# Mutating a nanobody against a lipoyl domain-containing protein

The target was a lipoyl domain-containing protein from *Streptomyces pristinaespiralis*, possibly a single domain of it.

Target sequence: MAQTTVVTAARPGWVEDGQWDEFQLFVHLSVGAGDRVWKNQPLFDLETVKVRFEVPSPVEGKVLGVYVDDGARVGPNAPIMKIAF

The binder was a 118-residue nanobody, with starting sequence: QVQLVESGGGLVQAGGSLRLSCAASGSTSNLGSMGWYRQAPGKQRDFLAVIFLSGRTDYADSVKGRFTISRDNAKNTAYLQMNSLKVEDTAVYYCAAQDLSLYWSAYWGQGTQVTVSS

Both chains are numbered sequentially, without an antibody numbering scheme. The target's site centered on strands bearing acidic D45, E47 and E54 alongside R52, F53, V55 and P56, bordered by a loop from A10 to W14. The nanobody's CDR2 lay against the strands, while CDR3 reached the loop.

None of these binders was made or assayed; all structures and binding effects are predictions. Each mutant was compared with the parent sequence, meaning the best design up to that point.

## F52R

The CDR2 mutation F52R was strongly disfavored by the calculation. The binder's phenylalanine had packed against target D45, R52, F53 and E54, whereas the mutant had no reliable pose. Arginine might have paired with the acids, but it removed a flat ring and probably brought positive charge near the target's R52.

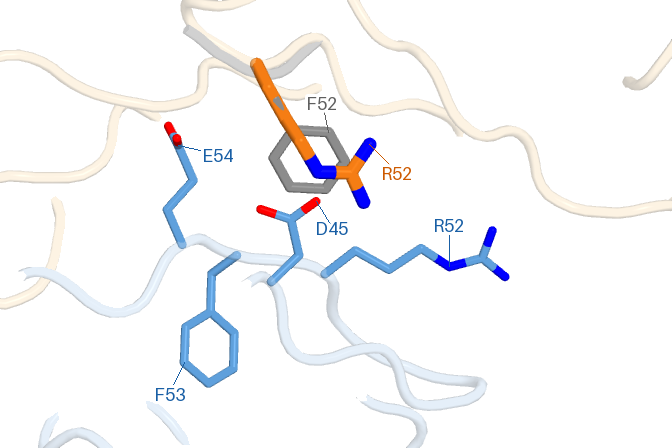
F52R is overlaid on the parent's pose near target D45, R52, F53 and E54, with the old side chain gray, the new one orange and target residues blue. Dashes in these pictures mark polar contacts in a single prediction; the text goes by what most predictions agree on, which may be fewer bonds.

## G32D

With G32D in CDR1, the modelled interface deteriorated sharply. The glycine had only grazed target E54, and the mutant could not be placed with confidence. Aspartate may have crowded or repelled that glutamate.

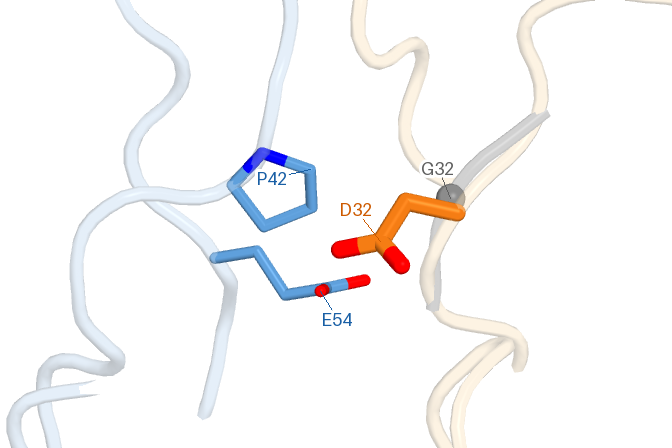
G32D is overlaid on the parent's pose near target P42 and E54.

## S105M

The calculation disfavored S105M in CDR3. Serine had made marginal contact with target W14, and no dependable pose emerged with methionine. So light a contact did not explain the loss.

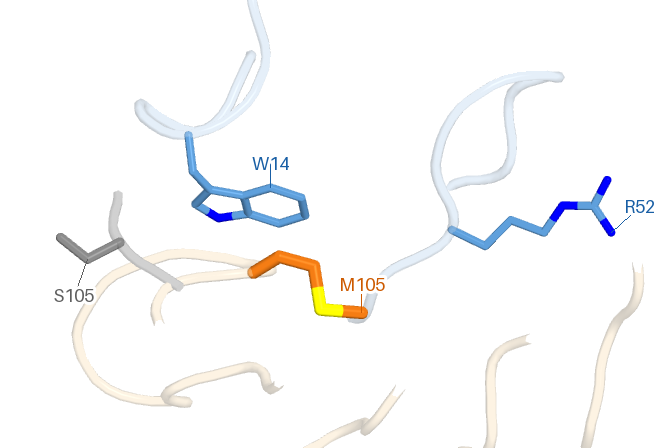
S105M is superimposed on the parent's pose beside target W14 and R52.

## S33Y, F52K and Q98Y

Combining S33Y, F52K and Q98Y, one in each CDR, made the modelled interface deteriorate severely. Binder S33 and Q98 had both packed on target E54 and formed hydrogen bonds to it involving backbone atoms, with F52 alongside. The mutant's placement was uncertain. Crowding by the tyrosines and loss of the central ring were both plausible, inseparable causes.

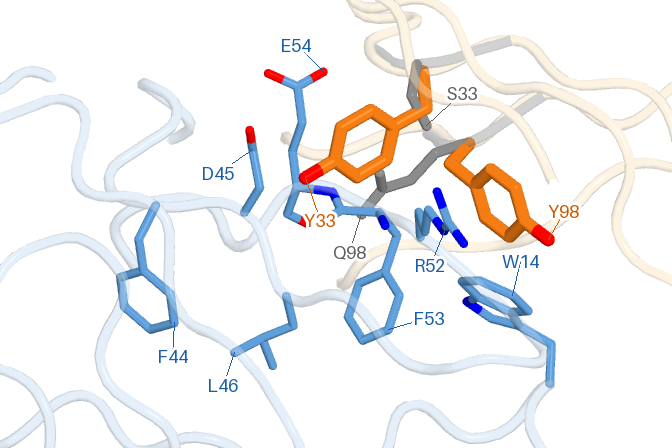
Q98Y and S33Y are overlaid on the parent's pose near target W14, R52, F53 and E54.

## W104S

The modelled interface improved with W104S in CDR3. Tryptophan had packed on target A10, R11 and P12. Serine gave up that packing but kept the backbone-to-backbone hydrogen bond with target G13, and binder Q98 gained contact with target F53. Removing bulk may have let CDR3 settle more comfortably. This mutant became the parent sequence.

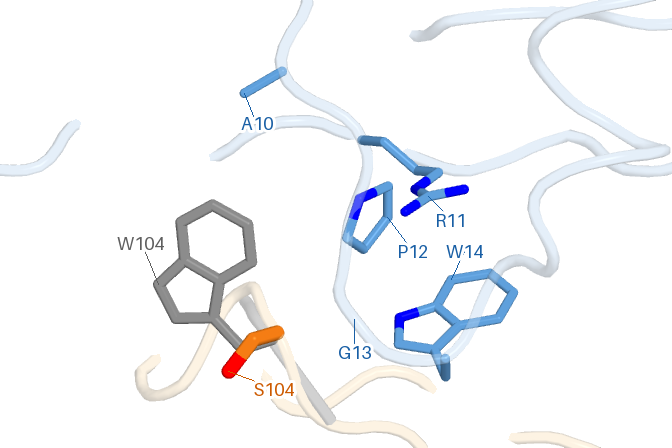
W104S is shown beside the target loop from A10 to W14.

## S29F, F52Y and S104N

Together, S29F, F52Y and S104N were favored by the calculation. Position 29 in CDR1 had no persistent target contact before or after. Y52 preserved the ring's packing on target D45, F53 and E54 and added a hydrogen bond to D45. N104 packed on target G13 and hydrogen-bonded to its backbone, while the backbone-to-backbone bond moved from G13 to W14. These polar contacts plausibly helped, although no single mutation could be credited. All three were carried forward.

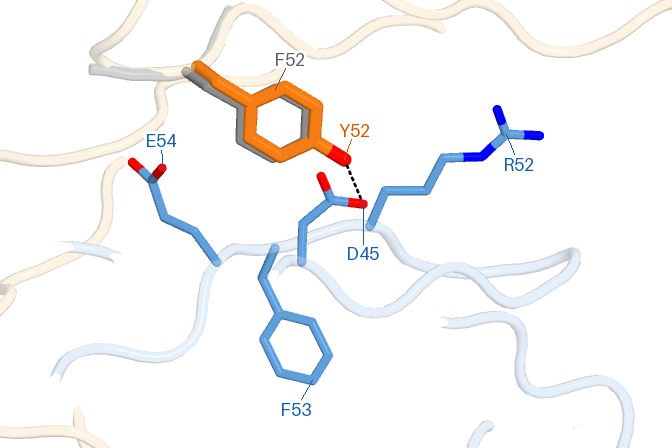
F52Y is shown with target D45, R52, F53 and E54.

## S101G

S101G in CDR3 was heavily disfavored. Serine had merely brushed target N40, yet the glycine mutant lacked a credible pose. Added flexibility in the binding loop seemed a likelier cause than the lost contact.

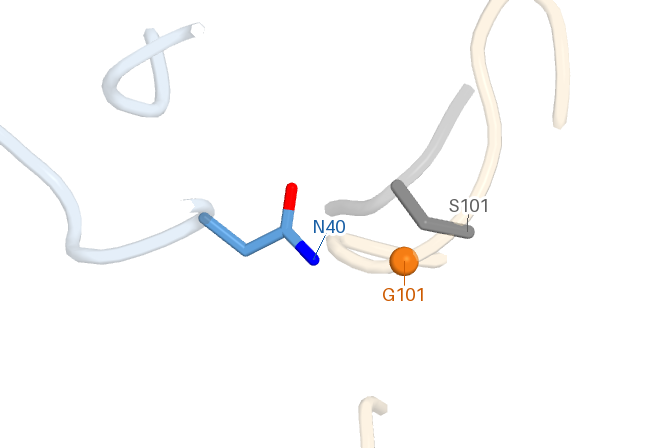
S101G is overlaid on the parent's pose near target N40.

## Y52D

The modelled interface deteriorated greatly with Y52D. The binder's tyrosine had hydrogen-bonded to target D45 and covered D45, F53 and E54; with aspartate, the pose was unresolved. A short, negative side chain probably suited this acid-flanked patch poorly.

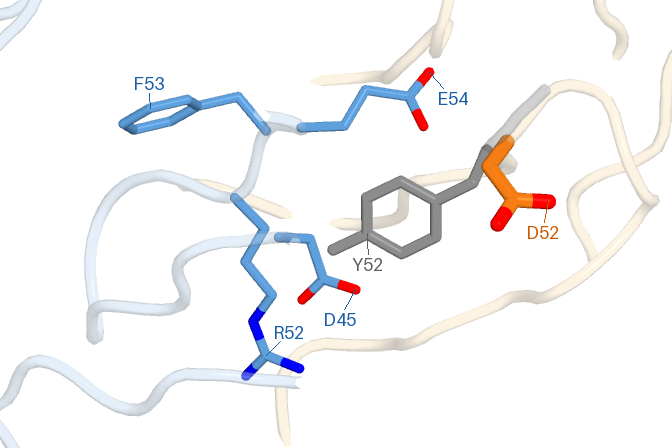
Y52D is superimposed on the parent's pose near target D45, R52, F53 and E54.

## Y52I, Y59R and A106N

The calculation strongly disfavored Y52I and Y59R in CDR2 combined with A106N in CDR3. The mutations removed the central ring, put a positive residue where Y59 had skimmed target R52, and replaced an alanine packed on target W14. No trustworthy pose remained, and any of them could have contributed.

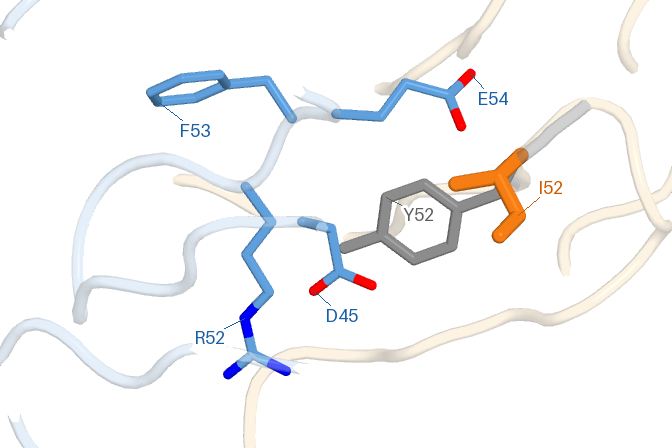
Y52I is overlaid on the parent's pose near target D45, R52, F53 and E54.

## Y52L

Y52L caused a large deterioration of the modelled interface. Leucine packed on target D45, R52 and E54, but lost the F53 contact and the hydrogen bond to D45. Binder S33, Y37 and F47 lost their packing on target E54, V51 and R52, respectively. Binder Q98 gained contact with target W14, but binder R56 came near the like-charged target R52. Hydrophobicity alone apparently could not replace the ring.

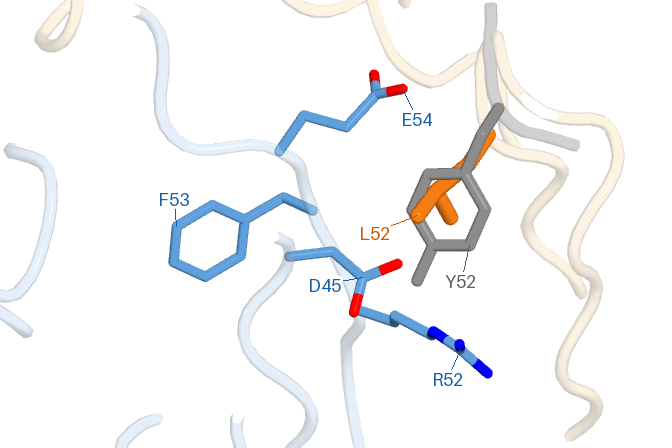
Y52L is shown against target D45, R52, F53 and E54.

## Y52F, S101A and Y103G

The mutant carrying Y52F, S101A and Y103G was markedly disfavored, and its pose was uncertain. In CDR3, Y103 had packed on target A10, P12, F53, V55 and P56 and hydrogen-bonded to A10 and W14. Losing this bridge between loop and strand was a likely cause, though the hydroxyls of binder Y52 and S101 disappeared too.

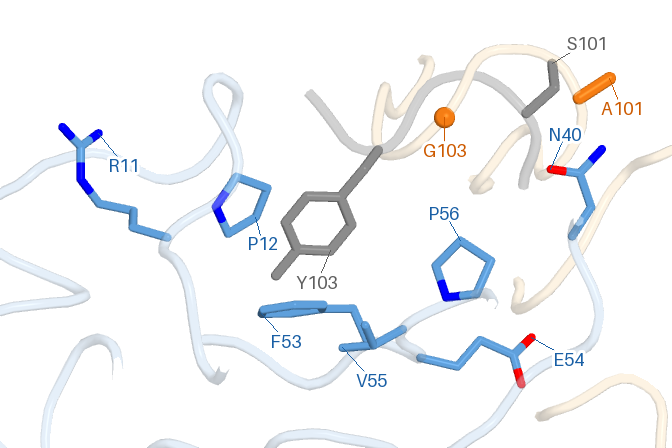
Y103G and S101A are overlaid on the parent's pose near target P12, N40, F53, V55 and P56.

## D58S

With D58S in CDR2, the modelled interface improved. Aspartate had formed a salt bridge with target R52 but also sat near the negative E47. Neutral serine hydrogen-bonded to both. Binder Y52 gained a hydrogen bond to E47, while binder R56 gained a salt bridge with E47 and packing on target H28. Relieving the repulsion apparently outweighed the lost ion pair, and S58 joined the parent sequence.

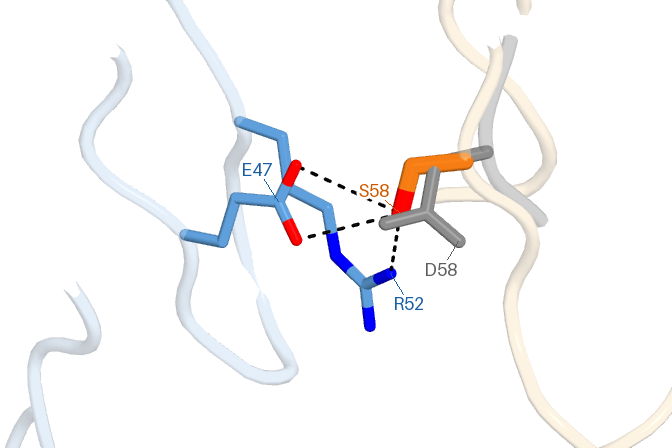
D58S is shown with target E47 and R52.

## S101G with S58 in place

On the updated parent sequence, S101G was again strongly disfavored. Serine had still only grazed target N40, and glycine again left the pose in doubt, consistent with a role in holding CDR3's shape.

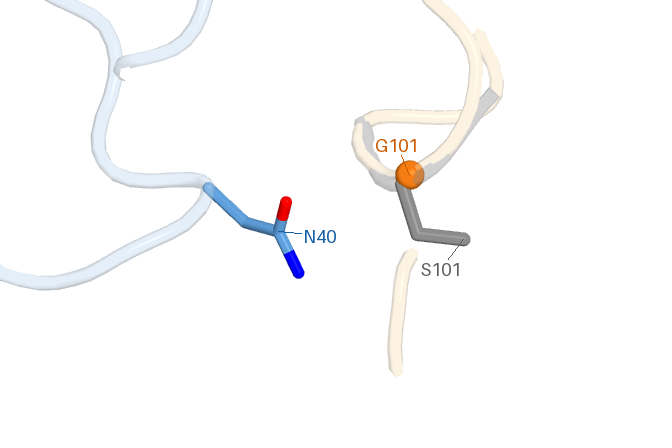
S101G is superimposed on the updated parent's pose beside target N40.

## Y52F, L102D and N104T

The modelled interface deteriorated substantially with Y52F, L102D and N104T. Binder F52 kept the ring's packing and added target R52, but lost the hydrogen bond to E47. T104 retained the backbone bond with target W14 but lost the G13 contacts, while binder Y103 gained packing on target R11. Position 102 in CDR3 had no lasting target contact in either form. The missing hydrogen bonds may have mattered, but an indirect effect of D102 could not be excluded.

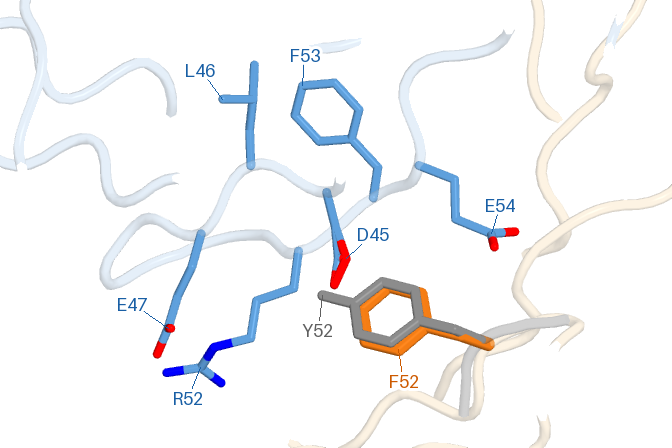
Y52F is shown among target D45, E47, R52, F53 and E54.

## A106N

On its own, A106N was strongly disfavored by the calculation. Alanine had packed on target W14, and the mutant had no reliable pose. A larger, polar side chain probably fitted poorly against the indole ring.

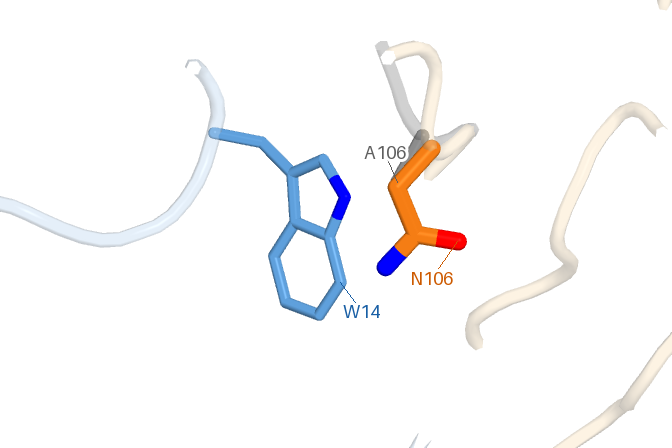
A106N is overlaid on the parent's pose beside target W14.

## S105G

S105G led to a steep deterioration of the modelled interface. The faint contact with target W14 vanished and the binder shifted. Binder S33 lost its packing on target E54, and Y52 and R56 lost their bonds to target E47. Since methionine was also disfavored here, serine may have supported the loop's conformation.

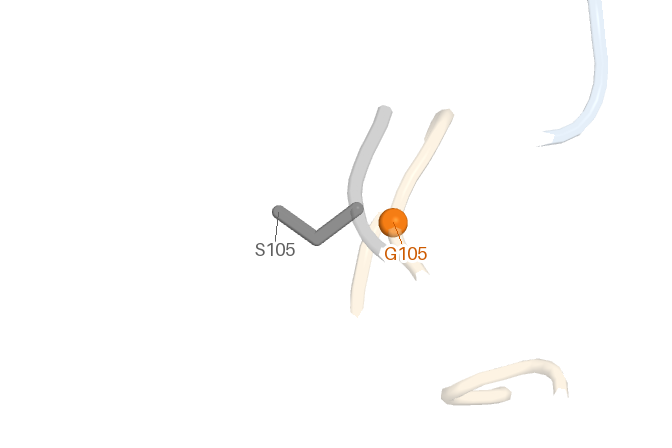
For S105G, the parent binder is laid onto the mutant's pose, with no target residue close enough to draw.

## What this target wants from a binder

The best design carried S29F, F52Y, D58S and W104N. Its interface was confidently predicted and much improved over the starting model.

Final sequence: QVQLVESGGGLVQAGGSLRLSCAASGSTFNLGSMGWYRQAPGKQRDFLAVIYLSGRTSYADSVKGRFTISRDNAKNTAYLQMNSLKVEDTAVYYCAAQDLSLYNSAYWGQGTQVTVSS

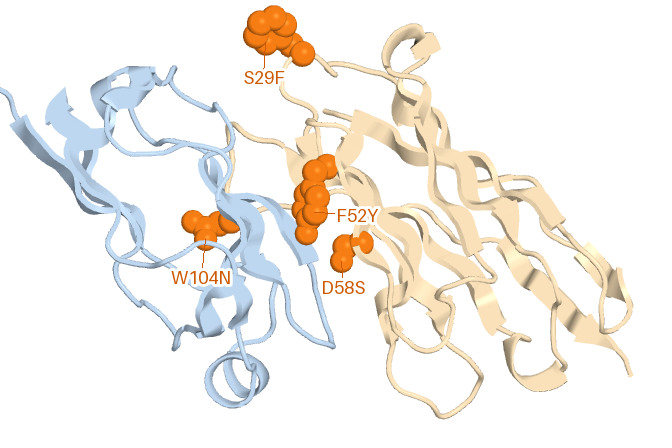
The final complex shows the target in pale blue, the binder in pale orange and side chains changed from the start as orange spheres.

Against the target's strands, the predictions favored an aromatic ring at binder position 52, with tyrosine also able to hydrogen-bond to a nearby acid. They preferred small, neutral S58 between target E47 and R52, accompanied by binder R56 pairing with target D45 and E47. Binder S33, L53 and Q98 held target E54 in the final model, although none was varied alone.

Along the target's loop, the favored design had Y103 bridging to the hydrophobic strand residues, a modest polar side chain at 104 with backbone hydrogen bonding, and small A106 against target W14. The predictions argued against aspartate at binder positions 32 and 58, charged or aliphatic residues at 52, tryptophan at 104 and asparagine at 106. They also favored keeping serine at 101 and 105, where glycine was costly even though the serines scarcely met the target.